Sequence variants of a helical minibinder against a Streptomyces phosphopantetheine-binding protein

The site on this Streptomyces phosphopantetheine-binding protein poses a problem of mixed chemistry. Its helices display glutamates right beside leucine, valine and methionine, so a binder has to cover nonpolar surface without leaving carboxylates cut off from water and unpaired. All structures and binding effects described here are computed, and none has been measured.

The target sequence is: MYETLSRLLVQEFGISSDLVHPQSTARALEMDSLSLAELTVMITERTGLRFDEGGVTLDSTLEDIATHFVPSGEGTSPHGDSMPSVLE

The starting binder, 66 residues long, is: SPIEMQEGFIRTVQYHVRMAKRRAARLARDGELGAKARRALRRHQILLSYSQRELEEMKREAAANQ

Here is the predicted structure of the unmutated complex.
């Protein structure tokens, strides 16, 4: 999952590959809550995984964010808006 | 309510889509900056489409529980 997330940040957000590391935070990459929401939706659309947003913030590391994508059939299926905690 | 929150979020994303369209138009002939502007527009449009589908599902579920 981290490799997919890393590729999207470089290709779709134009972030320098030199800045994209597992320990980088979304905030360190100058992402805001909107761009983080976009990243999670793009991964969901491409993989079919769902995003478990519990506890994820702009200060989460990229590797931690990557662990929050889970198979739809195995995890809790949170229904609702795309990014409630990040946008607030 | 969750539906009202999602509607508010969609209005925010629609605003960003409008601004990104204007920026992409202004930079249409500026290679790298133009490409960056078009990527941003594409990301906003993907998020908007997903969010609108989520809203419609929320409304269907609410209607089914009447």
């Amino acid at each position: 999952m981290y490799e997919t997330l890393s590729r999207l940040l470089v290709q779709e957000f134009g972030i320098s590959s030199d800045l994209v590391h597992p320990q980088s935070t979304a905030r360190a990459l100058e992402m805001d809550s909107l761009s983080l929401a976009e990243l999670t939706v793009m991964i969901t659309e491409r993989t079919g995984l769902r995003f478990d947003e519990g506890g994820v913030t702009l200060d989460s590391t990229l590797e931690d964010i990557a662990t929050h994508f889970v198979p739809s059939g195995e995890g809790t299926s949170p229904h609702g808006d795309s990014m409630p905690s990040v946008l607030e | 309510s969750p539906i009202e929150m999602q509607e508010g979020f969609i209005r925010t994303v629609q605003y960003h889509v409008r601004m990104a369209k204007r920026r992409a138009a202004r930079l249409a002939r500026d290679g790298e900056l133009g490409a960056k502007a078009r990527r941003a527009l594409r990301r906003h449009q993907i998020l908007l489409s997903y969010s609108q589908r989520e809203l419609e599902e929320m409304k269907r579920e609410a209607a089914a529980n009447q």

The binder lays its second helix across the site, with the first helix alongside. Each design is made from the best design so far and compared with it, beginning with the starting sequence.

The first design is R53Y/M58H, both on the second helix. Binder R53 forms a salt bridge with target E45, and M58 rests against target H79. The pair is predicted to impair binding severely, and the model cannot place the variant reliably. Tyrosine has no positive charge to offer E45, which is a plausible cause, although this design cannot separate the two mutations.

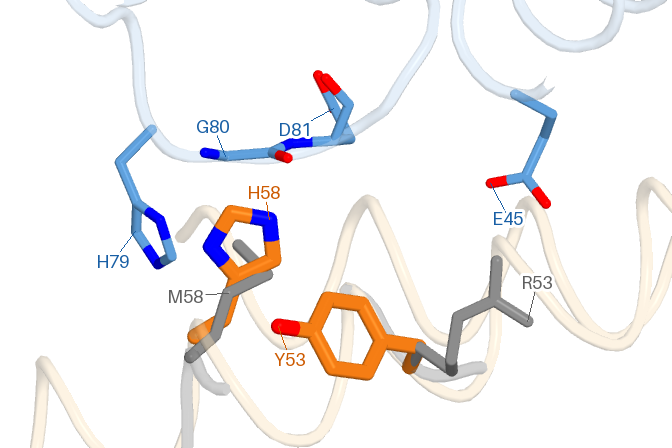
R53Y/M58H laid onto the earlier pose near target E45, H79, G80 and D81, with old side chains gray, new ones orange and target residues blue. Throughout, dashed lines are the polar contacts of just the one model drawn; a bond that most other predictions lack is treated as absent in the text.

E32R reverses a charge early in the second helix, where the glutamate has no lasting contact with the target. By the model, this design is far less likely to bind, and it has no dependable pose. The contacts do not explain this. Perhaps another arginine unsettles an already basic stretch of the binder.

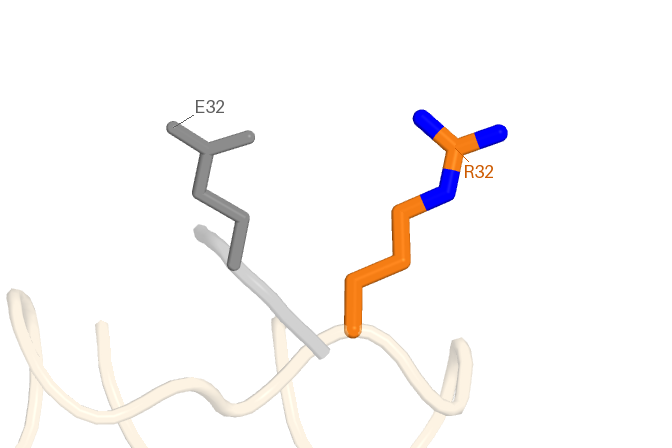
E32R on the binder, with no target residue near enough to draw.

R53A cuts the partner of target E45 back to a methyl group. This is predicted to impair binding greatly, leaving no convincing complex. Since alanine suits a helix well, the missing salt bridge is a likelier cause than damage to the fold, and the same loss could account for R53Y/M58H.

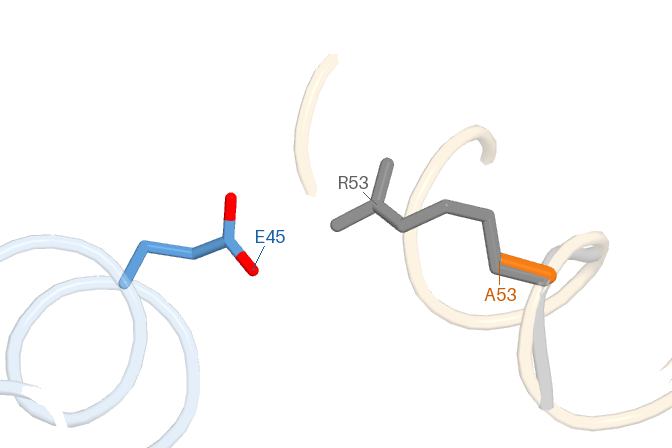
R53A placed on the earlier pose, opposite target E45.

In Q6R/L47I, the first-helix glutamine only grazes target S82, whereas the second-helix leucine nestles among target L34, A37, E38 and V41. The model makes this design much less likely to bind and finds no reliable placement. Isoleucine branches closer to the backbone and may fit that patch poorly, but Q6R could contribute too.

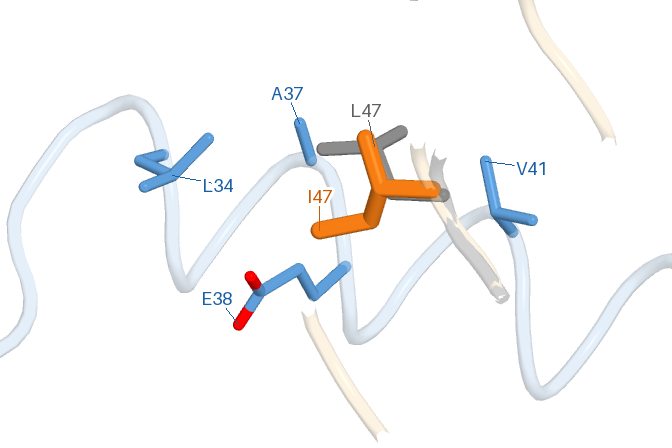
L47I overlaid on the earlier pose among target L34, A37, E38 and V41.

E54D shortens a second-helix glutamate that brushes target H79, G80 and S82. The mutation is predicted to impair binding sharply, and the pose becomes uncertain. Such light contacts hardly explain the result. With the charge unchanged, aspartate's weaker preference for helices is a reasonable suspect.

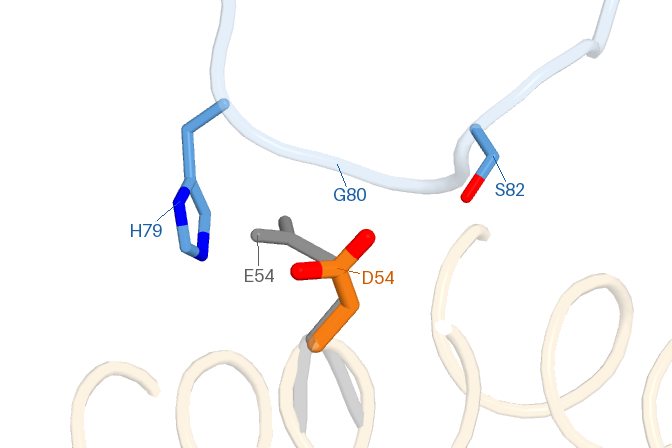
E54D set on the earlier pose beside target H79, G80 and S82.

E57R, still on the starting sequence, reverses a charge late in the second helix, where the glutamate has no regular target partner. It is predicted to improve binding, so this becomes the best design so far and R57 is carried forward. The arginine makes only glancing contact with target P78 and H79. The benefit may be electrostatic, since the target is acidic overall, though E32R shows that such a reversal is not favored everywhere.

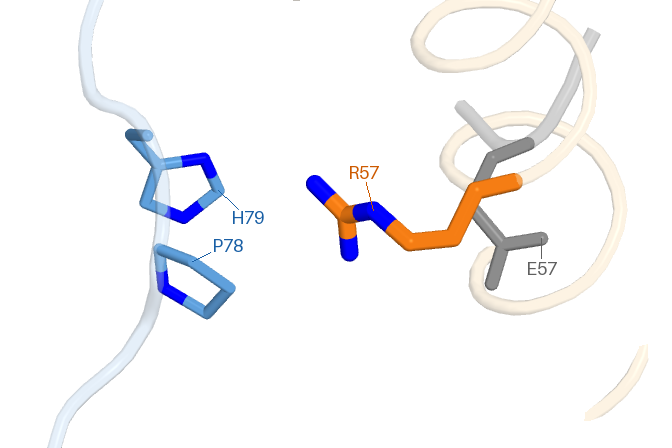
E57R with target P78 and H79.

R42K exchanges one basic residue for another where the second helix forms a salt bridge with target E12. Predicted binding is essentially unchanged, and R42 stays. Lysine makes the same bridge, which suggests that the particular shape of arginine matters little here.

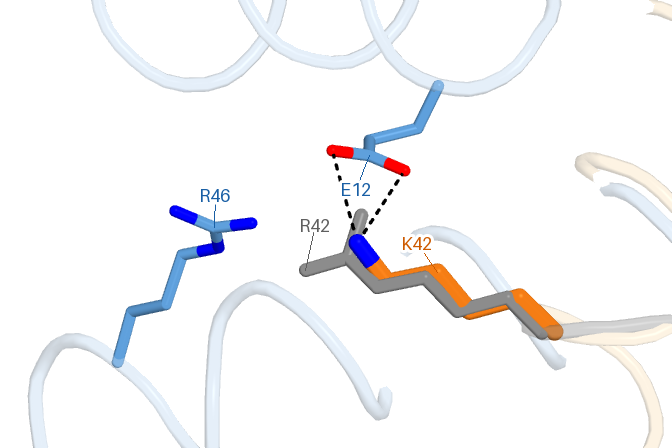
R42K with target E12 and R46.

F9Y/L47P alters both helices. Binder F9 lies against target L87 near the end of the chain, and L47 sits in the patch around target A37 and V41. The design is far less likely to bind, by the model, with no trustworthy pose. Proline lacks the amide hydrogen that a helix needs and would give up leucine's packing, so it is the obvious suspect, but the added hydroxyl at position 9 is not tested alone.

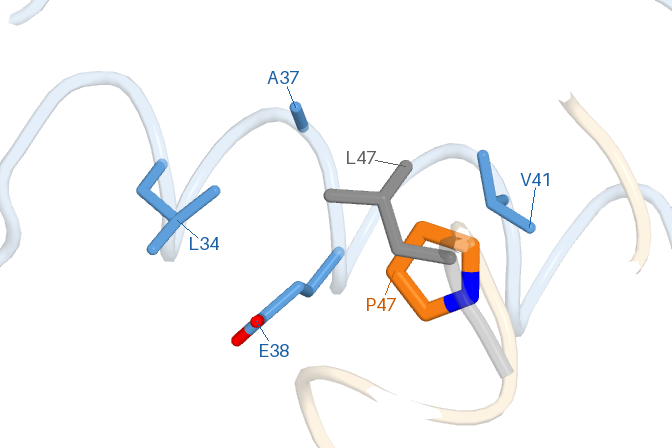
L47P laid onto the earlier pose with target L34, A37, E38 and V41.

R57L puts a nonpolar side chain where arginine skims target P78 and H79. It is predicted to impair binding and is not kept. Leucine finds no persistent contact, so it seems to surrender a useful charge and gain no packing in return.

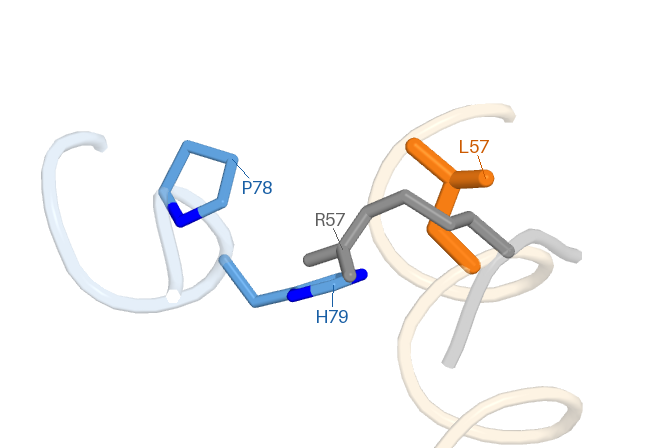
R57L near target P78 and H79.

R43P replaces a second-helix arginine that hydrogen bonds to the backbone of target E12, lies against target F13, E38 and M42, and forms a salt bridge with E38. The model finds binding much less likely and cannot settle on a pose. Proline can reproduce neither the reach nor the charge of arginine, and it probably distorts the helix as well.

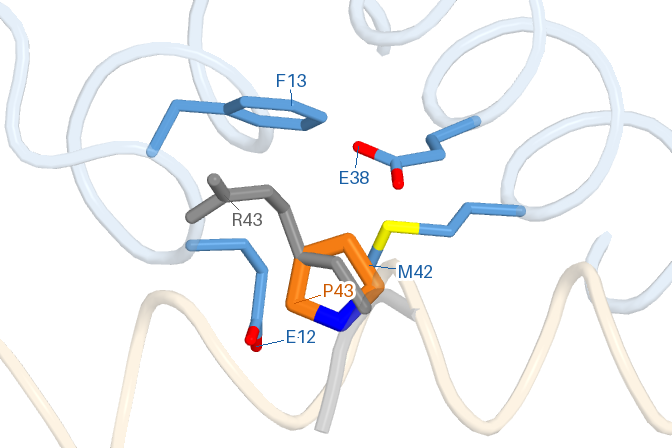
R43P with target E12, F13, E38 and M42.

F9Q/R42K changes the binder ring that touches target L87 together with the arginine paired with target E12. The combination is predicted to impair binding heavily, and no well-defined complex emerges. Because R42K alone makes little difference, suspicion falls on F9Q. A polar amide is presumably a poor substitute for a phenyl ring against the nonpolar residues of the target's tail.

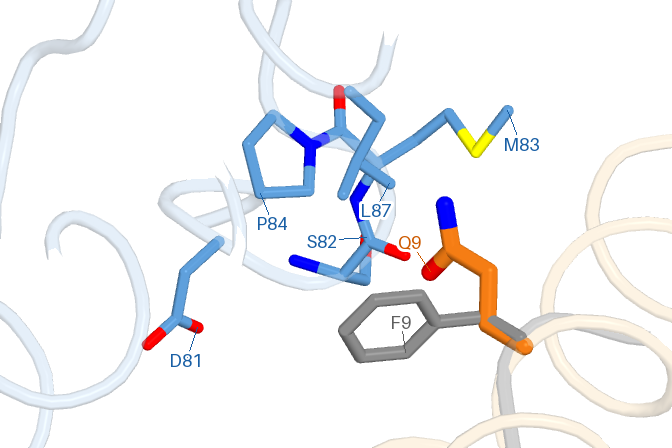
F9Q overlaid on the earlier pose by target D81, S82, M83, P84 and L87.

R57Y tries an aromatic ring in place of the arginine that lightly touches target P78 and H79. By the model, the design is less likely to bind, so R57 remains. The tyrosine does lie against target S77, and binder Y50 gains contact with target T44, so lost packing is no explanation. With glutamate, leucine and tyrosine all behind arginine, positive charge looks like the useful property at position 57.

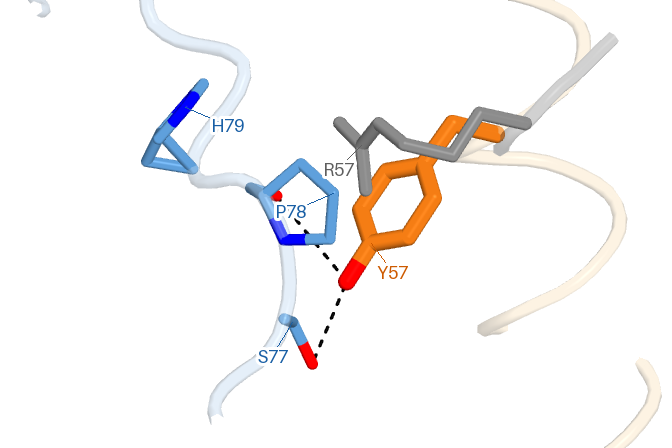
R57Y beside target S77, P78 and H79.

V13Y/R43I enlarges a first-helix valine that just reaches target L34 and replaces the arginine lodged among target E12, F13, E38 and M42. Together they are predicted to impair binding greatly. The binder adopts a different pose, in which I43 meets target V41 and Y13 has no consistent partner. Losing the polar anchoring of R43 would fit both this shift and the R43P result, though the bulkier Y13 may share the blame.

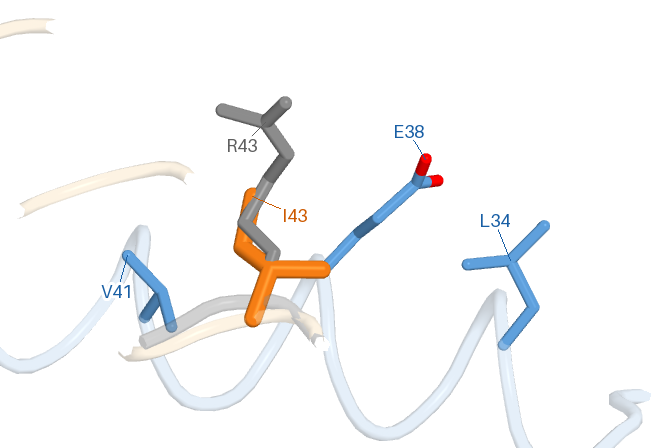
R43I with target L34, E38 and V41, the old binder laid onto the new pose.

R53K keeps a positive charge on the binder residue that pairs with target E45. The model rates it less likely to bind, though the penalty is smaller than for alanine in the starting sequence. Lysine holds no stable contact with the target. The bridge to E45 apparently needs the longer reach or broader hydrogen bonding of arginine, unlike the one made from position 42.

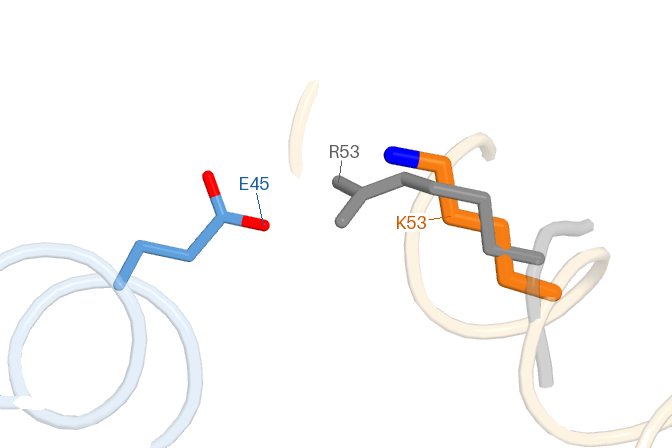
R53K opposite target E45.

F9N/R39K replaces the phenylalanine next to target L87 and a second-helix arginine that leans on target E12. This is predicted to impair binding severely, and the binder's position is left unresolved. The resemblance to F9Q/R42K suggests that a polar amide again fails to replace the ring, but an effect of R39K cannot be excluded.

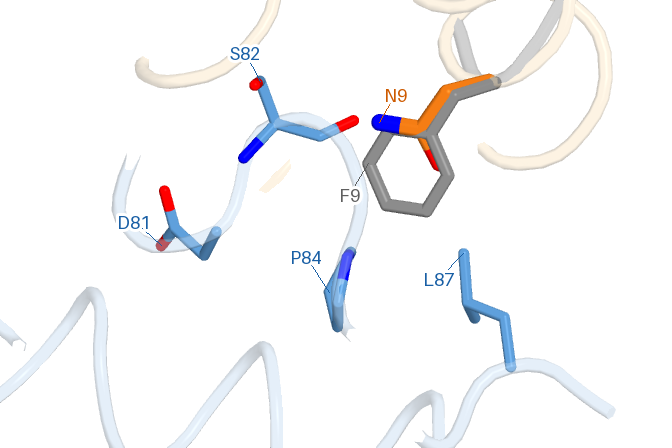
F9N placed on the earlier pose near target D81, S82, P84 and L87.

H44K/E56A changes a second-helix histidine that hydrogen bonds to target E38 and a glutamate with no sustained target contact. The design is more likely to bind, by the model, and becomes the best design so far. K44 forms a salt bridge with E38, while A56 stays out of contact. Elsewhere, binder R43 gains packing against target E12, R42 loses its bridge to that residue, and I46 comes away from target M42. A full positive charge beside E38 is an attractive explanation, but E56A removes a negative charge and favors helix, so either mutation or both may be responsible.

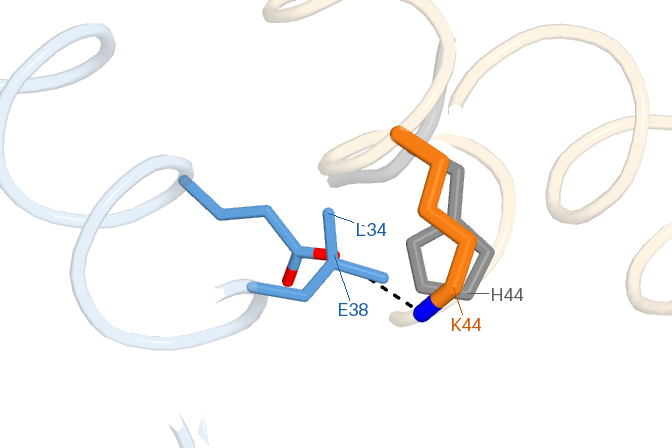
H44K with target L34 and E38.

The best design overall carries H44K/E56A/E57R and, by the model, is far more likely to bind than the start, with a confidently predicted interface. Its sequence is: SPIEMQEGFIRTVQYHVRMAKRRAARLARDGELGAKARRALRRKQILLSYSQRELARMKREAAANQ

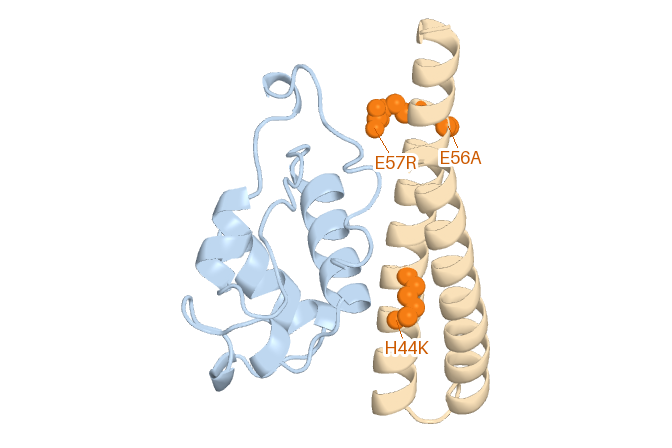
The whole final complex, with the target pale blue, the binder pale orange and the side chains changed by H44K/E56A/E57R as orange spheres.

The predictions favor a binder that meets this target's glutamates with well-placed basic side chains and covers the nonpolar surface between them. Arginine is preferred at binder position 43, where it ties target E38 to the E12 backbone while lying against F13 and M42, and at position 53, where it holds target E45 and lysine does not. Lysine at 44 gives E38 another partner, although it is assessed only together with A56. At the rim, arginine is the best of the residues tried at 57, while 42 accepts either arginine or lysine.

For packing, the favored design keeps L47 against target A37, E38 and V41, and the nonpolar ring of F9 against the target's tail, now at M83 and V86. Binder Y50 covers target V41 and T44, H16 rests on target L34, and Q6 hydrogen bonds to target S82, though none of these is probed by a single mutation. The predictions argue against proline in the second helix, aspartate at 54 and, less directly, polar amides at 9 and isoleucine at 47. They also discourage adding positive charge indiscriminately, since the same glutamate-to-arginine mutation is favored at 57 and strongly disfavored at 32.